# Designing a minibinder for very short patch repair endonuclease

The target is very short patch repair endonuclease: MAAQEHVKKTGKPRKSAKKEKYERGTRSYIMSHIRGKDTSIEMMVRSFLFSKGLRFRKNDKRYPGHPDVVLPKYRTMVFVNGCFWHMHENCPKATRVPKSNVEFWSAKLLRNHERDVRQHAELETMGWKVIVVWECELAKKVREERLERLYHEIVGTQPA

The starting minibinder is: NEKKYLARIFEEFGEELFDIADNSEEDPEAAKKDFELTAKFLEDLIEETGIKDYLKAMYGDIYDEFFDELDNIRDEFDEKLAQ

Structure prediction before any mutation:
């Protein structure tokens, strides 16, 4: 009879237990808990691409613009952009600006947009295909179509 | 829905505010001005849209820790510029 003495089983919790990546009270800790798990559009795109069997690097800070997804096999980078912060043209979500200090907001968002244009052009000069997926394209009723189109844009095939 | 959209904007403000602070070495006065205006716009957005309770429910204690850190960053700017 195995007595009380015991070797602990090597079994481990089935759920993720990795929570202490950053020291509490730091900016990194705070931001790691603000980045939405259920509402993250970046995670939605990455989960879809993973489900299609694609291999990629995420959040690669070695490249201009810190692309959300880098797929070396296809020489492709994907940016997942919030419509407000990146000034998505002709998008209702991009026009929600606080009424105070409109001049400052317009200038700041324009600088962000110009930086995006410059960084994407730099990546294209380096031989990368750059694809932008906008937040509004990931709304429930259009999400499936946009993600399937993203897949075909990456692998170079036409959508059916 | 609309509240989730505004929460994503809150996240983007947080990234920008901390980036301003982390990259302030070259021009602390310009960084402080940019930081204060950006923080004011976030506060105005929260008040104008009325999403404070939603954000507090979503983020719990992290909501208060975030704004406490904004105050810490203000102190850092004040210390840098007093030299």

All structures and binding effects here are computed predictions rather than laboratory measurements.

## Variant 1

Problem: Binder Glu69, on helix 4, lies against target Ile30 and forms a salt bridge with Arg27. What does Glu69→Tyr do?

Solution: The variant ranks worse. Tyrosine touches both residues and adds target Thr26, but that probably cannot make up for the lost charge pair.

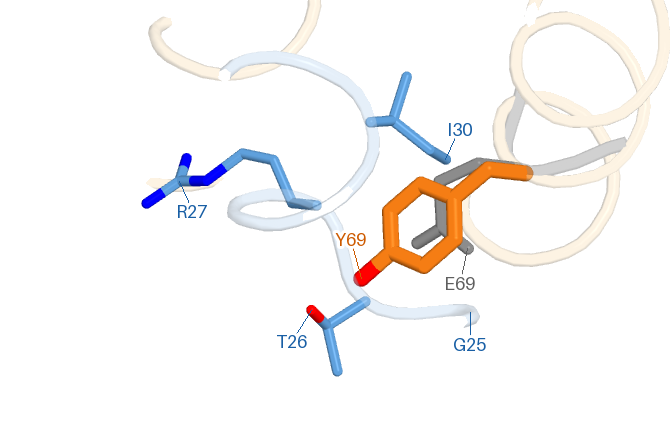
Glu69→Tyr near target Thr26, Arg27 and Ile30, with the old side chain overlaid in gray, the new one orange and target residues blue. In every panel, a dashed line is a polar contact in that particular model; some don't hold up in repeat predictions, and the text doesn't count them.

## Variant 2

Problem: On binder helix 3, Tyr59 rests against target Ile34. How does Tyr59→Val fare?

Solution: It ranks about the same and is not kept. Valine still reaches Ile34, suggesting the ring is dispensable.

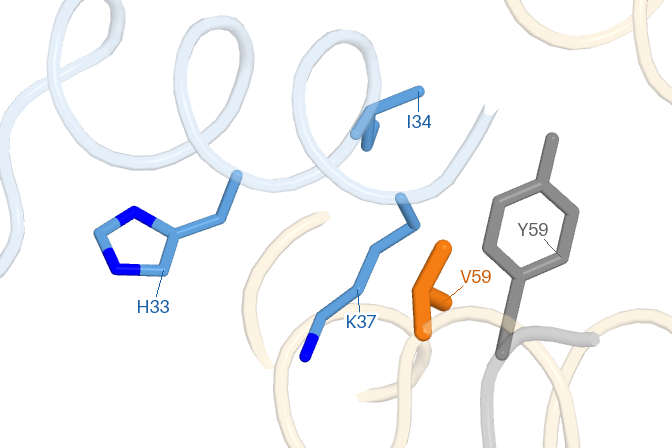
Tyr59→Val near target His33, Ile34 and Lys37.

## Variant 3

Problem: Binder Phe18 touches target Arg27, Ile30 and Met31; Phe41 meets Phe104 and Trp105; and Ile62 meets Tyr29, His33 and Ile34. What follows from Phe18→Met/Phe41→Lys/Ile62→Tyr?

Solution: It ranks worse, with no reliable binding pose. Placing lysine's charge against aromatic rings is one plausible cause.

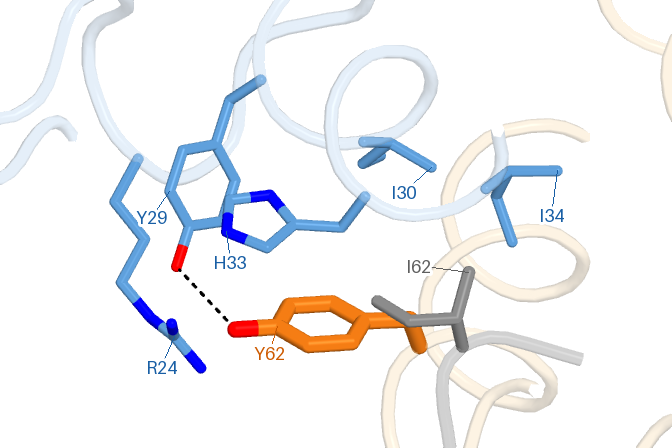
Ile62→Tyr near target Tyr29, His33 and Ile34.

## Variant 4

Problem: Binder Tyr5 hydrogen-bonds to target Lys93's backbone and touches Arg96 and Glu135, while binder Phe18 and Phe66 share target Ile30. What about Tyr5→Met/Phe18→Leu/Phe66→Arg?

Solution: This ranks worse, and its placement is uncertain. Removing aromatic rings while adding charge beside Ile30 may disrupt hydrophobic packing.

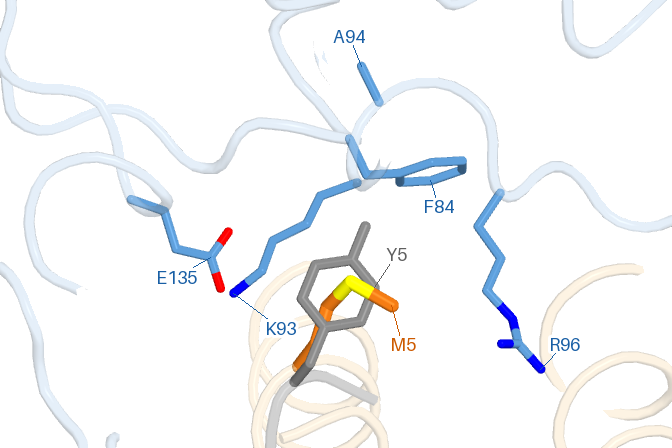
Tyr5→Met, overlaid on the earlier pose, near target Lys93, Arg96 and Glu135.

## Variant 5

Problem: Binder Glu16 pairs with target Lys108, Phe41 meets Phe104 and Trp105, and Tyr59 touches Ile34. Where does Glu16→Ala/Phe41→Trp/Tyr59→Arg land?

Solution: It ranks worse, although tryptophan reaches further across the target's aromatic patch and arginine hydrogen-bonds to Ile34's backbone. Losing the Lys108 salt bridge may outweigh those gains.

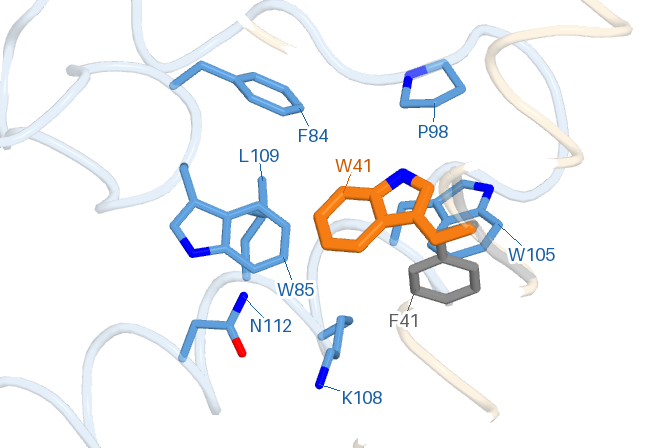
Phe41→Trp, with the old binder overlaid, near target Phe84, Trp85 and Trp105.

## Variant 6

Problem: Binder Glu12 touches target Trp85, Glu48 grazes Pro98 and Lys99, and Glu65 pairs with Arg24. How does Glu12→Lys/Glu48→Asp/Glu65→Ala compare?

Solution: The combination ranks worse. Without a dependable pose, contacts cannot explain why.

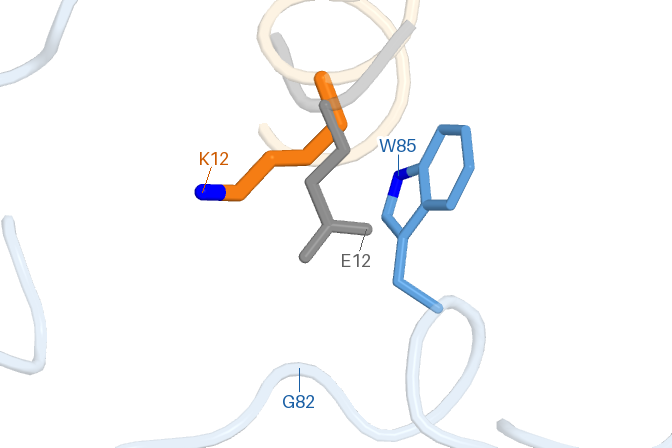
Glu12→Lys near target Gly82 and Trp85.

## Variant 7

Problem: Phe13, on binder helix 1, sits against target Trp105. What happens with Phe13→Asn?

Solution: It ranks far worse and cannot be confidently placed. A small polar amide is probably a poor substitute for a hydrophobic ring against tryptophan.

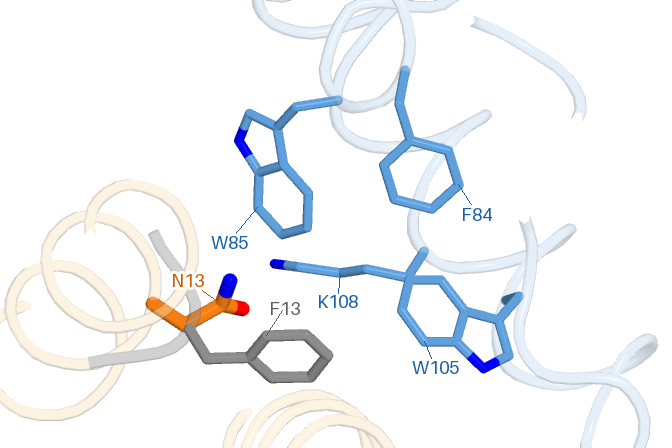
Phe13→Asn near target Phe84, Trp85 and Trp105.

## Variant 8

Problem: Binder Tyr5 touches target Lys93, Arg96 and Glu135; Glu16 pairs with Lys108; and Leu37 meets Phe104. What does Tyr5→Glu/Glu16→Leu/Leu37→Val do?

Solution: The variant ranks worse, with an unresolved pose. Leucine cannot form a salt bridge, and the smaller side chains at 5 and 37 may sacrifice packing.

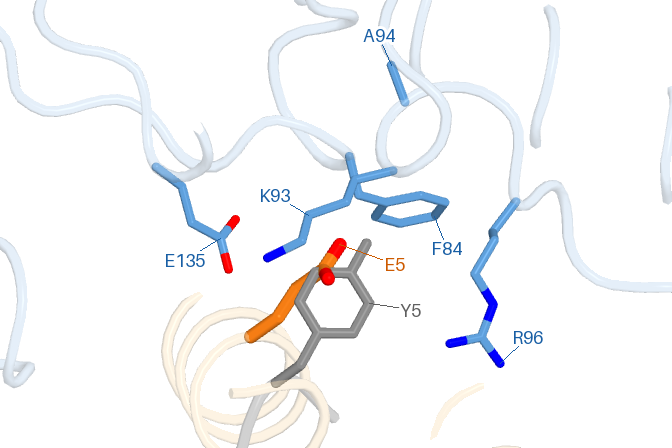
Tyr5→Glu near target Lys93, Arg96 and Glu135.

## Variant 9

Problem: Along binder helix 1, Glu12 touches target Trp85, Phe13 touches Trp105, and Glu15 pairs with Arg35. How does Glu12→Trp/Phe13→Met/Glu15→Gln fare?

Solution: It ranks roughly level and is set aside. Trp12 meets target Trp85, Met13 contacts Trp85 and Trp105, and Gln15 hydrogen-bonds to Arg35. Each plausibly preserves much of its predecessor's role.

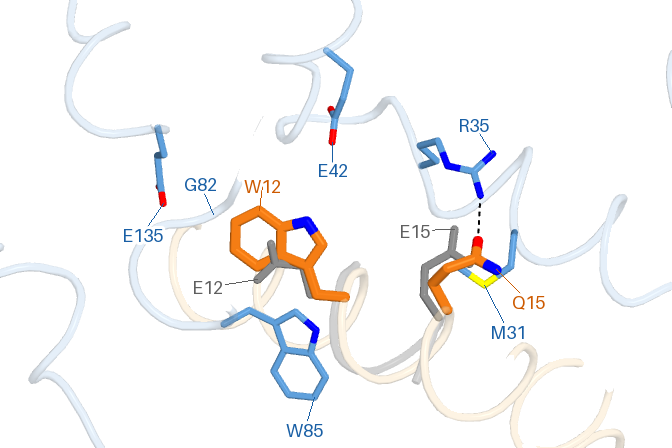
Glu12→Trp/Glu15→Gln near target Met31, Arg35 and Trp85.

## Variant 10

Problem: On binder helix 2, Asp34 pairs with target Lys108 and Lys40 brushes Asn101. On helix 4, Glu65 pairs with target Arg24 and touches Ile30. What about Asp34→Glu/Lys40→Glu/Glu65→Met?

Solution: It ranks better and becomes the best design so far. The longer Glu34 bridges target Lys108 and Arg111 and touches Phe104, while Glu40 remains peripheral. Met65 trades a salt bridge for packing across target Arg24, Tyr29 and Ile30. Either the extra reach or the packing could contribute.

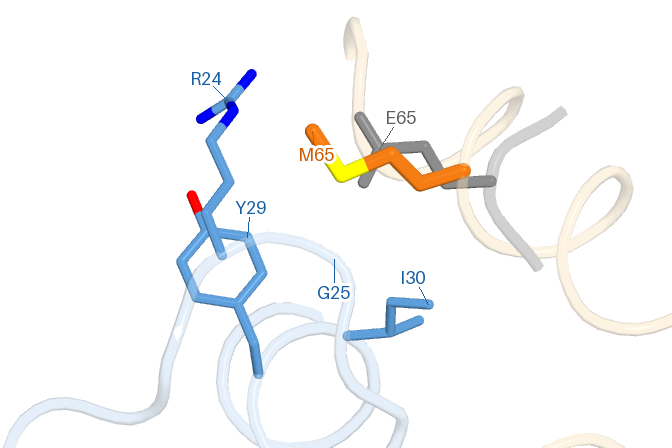
Glu65→Met near target Arg24, Tyr29 and Ile30.

## Variant 11

Problem: Glu11, on binder helix 1, lies against target Ile34 and Arg35. What does Glu11→Met change?

Solution: The variant ranks better and is carried forward. Methionine keeps both contacts and adds target Asp38, which binder Arg8 and Met58 now also reach. A neutral chain probably suits this spot between a hydrophobic residue and an acid.

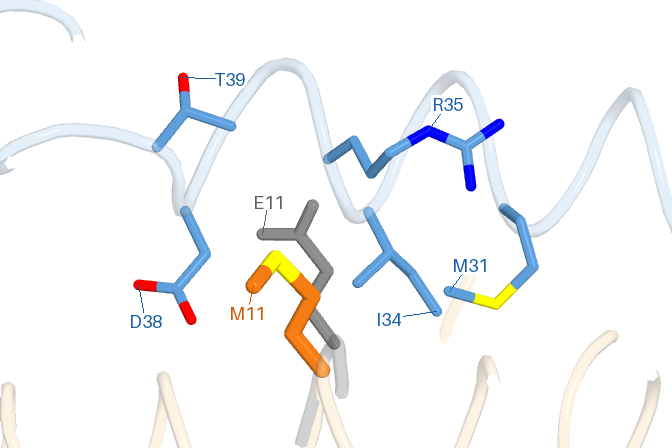
Glu11→Met near target Ile34, Arg35 and Asp38.

## Variant 12

Problem: Binder Phe13 now contacts target Phe84, Trp85 and Trp105; Asp22 pairs with Arg27; and Glu34 bridges Lys108 and Arg111. Where does Phe13→His/Asp22→Thr/Glu34→Asp land?

Solution: It ranks worse. Histidine keeps the aromatic neighbors, but the Arg27 and Arg111 pairings disappear. Those losses, or the more polar ring, may be responsible.

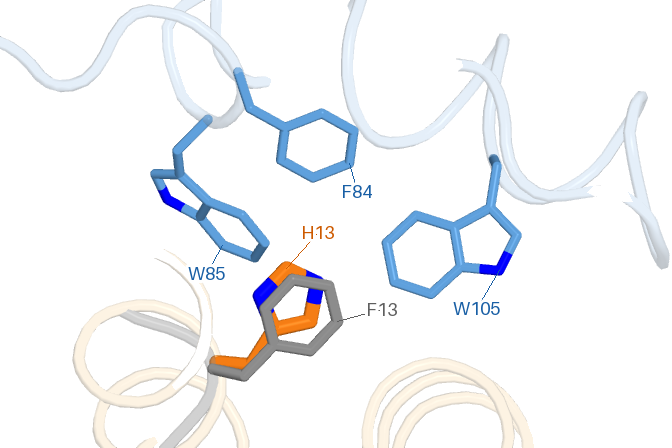
Phe13→His near target Phe84, Trp85 and Trp105.

## Variant 13

Problem: Binder Ile9 grazes target Phe84, Glu12 touches Trp85, and Phe41 meets Phe84, Pro98 and Trp105. How does Ile9→Val/Glu12→Arg/Phe41→Val compare?

Solution: This ranks better, and all three mutations stay. Val9 settles against target Phe84, Val41 retains Pro98 and Trp105, and Arg12 keeps Trp85 while pairing with Glu42. Binder Arg8 switches from Glu42 to target Asp38 and Glu135. Improved charge matching may help, though no mutation is tested alone.

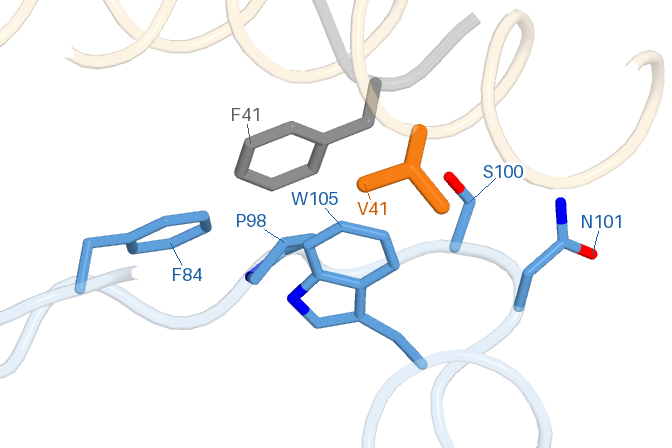
Phe41→Val near target Phe84, Pro98 and Trp105.

## Variant 14

Problem: On binder helix 2, Leu37 touches target Phe104 and makes a backbone hydrogen bond with Asn101. Val41 meets target Pro98 and Trp105, and Glu48 meets Lys99. What follows from Leu37→Tyr/Val41→His/Glu48→Ala?

Solution: The result ranks far worse. Tyr37 keeps Phe104 without the hydrogen bond, His41 shifts to Asn101 and Phe104, and Ala48 only skims Pro98. Lost packing around Pro98 and Trp105 may be part of the cost.

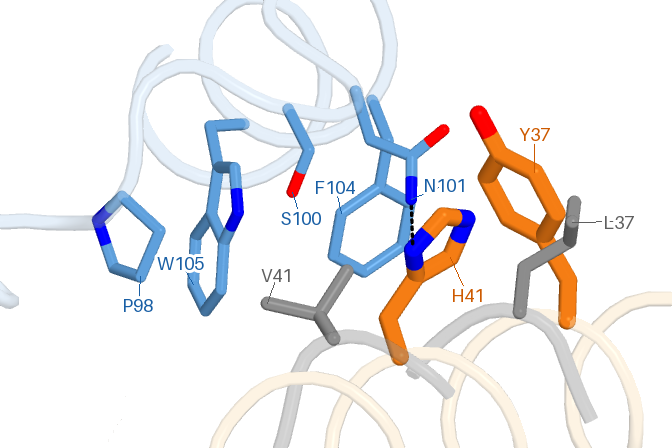
Leu37→Tyr/Val41→His near target Asn101, Phe104 and Trp105.

## Variant 15

Problem: Binder Glu15 and Asp22 pair with target Arg35 and Arg27, respectively, while Met65 covers Arg24, Tyr29 and Ile30. What does Glu15→His/Asp22→Glu/Met65→Trp do?

Solution: It ranks far worse. His15 touches target Met31 and Arg35, and Trp65 adds Gly25, but Glu22 finds no lasting partner despite keeping its charge. Losing both salt bridges probably matters.

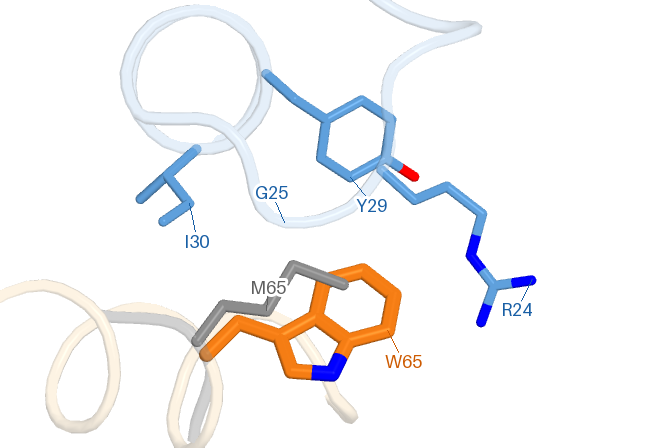
Met65→Trp near target Arg24, Gly25, Tyr29 and Ile30.

## Variant 16

Problem: Binder Met11 contacts target Ile34, Arg35 and Asp38, while Glu15 pairs with Arg35 and Glu76 with Arg27. How does Met11→Ser/Glu15→Gln/Glu76→Tyr fare?

Solution: The variant ranks worse. Serine scarcely reaches the target, glutamine hydrogen-bonds to Arg35, and tyrosine makes no stable contact. Reduced packing and lost charge pairs are both plausible causes.

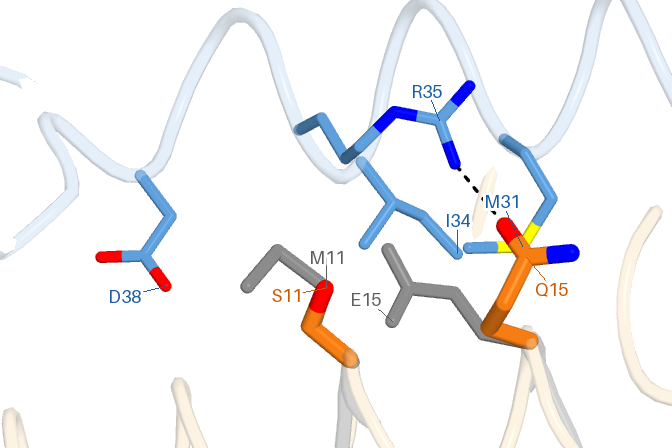
Met11→Ser/Glu15→Gln near target Ile34, Arg35 and Asp38.

## Variant 17

Problem: On binder helix 1, Glu16 pairs with target Lys108 and Asp22 with Arg27, while Phe18 covers Arg27, Ile30 and Met31. What about Glu16→Ser/Phe18→Leu/Asp22→Thr?

Solution: It ranks far worse. Both salt bridges vanish and leucine misses Ile30, which likely loosens this helix's modelled grip.

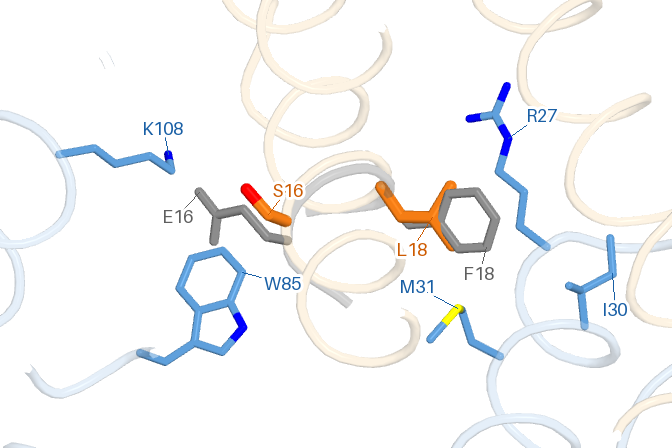
Glu16→Ser/Phe18→Leu near target Arg27, Ile30, Trp85 and Lys108.

## What this target wants

Variant 13 is the best overall and ranks far better than the start. It carries Ile9→Val/Glu11→Met/Glu12→Arg/Asp34→Glu/Lys40→Glu/Phe41→Val/Glu65→Met, and its interface is confidently predicted.

Its sequence is: NEKKYLARVFMRFGEELFDIADNSEEDPEAAKKEFELTAEVLEDLIEETGIKDYLKAMYGDIYDMFFDELDNIRDEFDEKLAQ

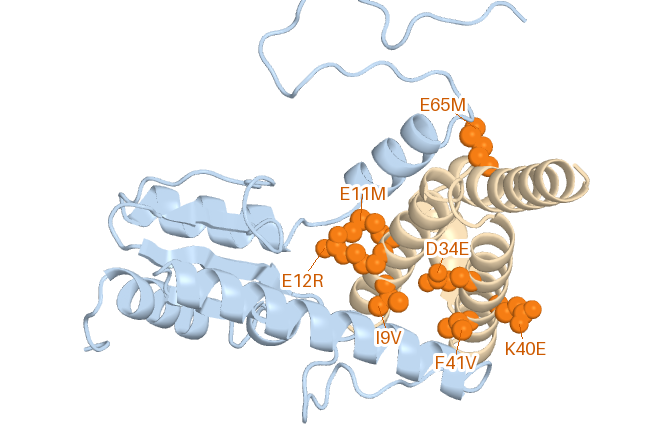
The final complex, with the target pale blue, the binder pale orange and mutated side chains as orange spheres.

The predictions favor hydrophobic side chains on two target patches. Binder Val9, Phe13, Leu37 and Val41 cover the patch around Phe84, Trp85, Phe104 and Trp105. Binder Met11, Phe18, Ile62, Met65 and Phe66 cover the one around Ile30 and Ile34, where position 59 accepts tyrosine or valine. Single mutations give the clearest support to Phe13 and Met11.

Around these patches, the predictions favor complementary charges. Binder acids at 22, 69 and 76 face target Arg27, Glu15 faces Arg35, Glu16 faces Lys108, and Glu34 reaches Lys108 and Arg111. Binder Arg8 and Arg12 meet the target's acidic Asp38, Glu135 and Glu42.

The predictions argue against a small polar residue at 13 and against trading away the Arg27 salt bridges. More tentatively, since these mutations come in groups, they disfavor removing the acid at 16 or placing lysine, histidine or tryptophan at 41.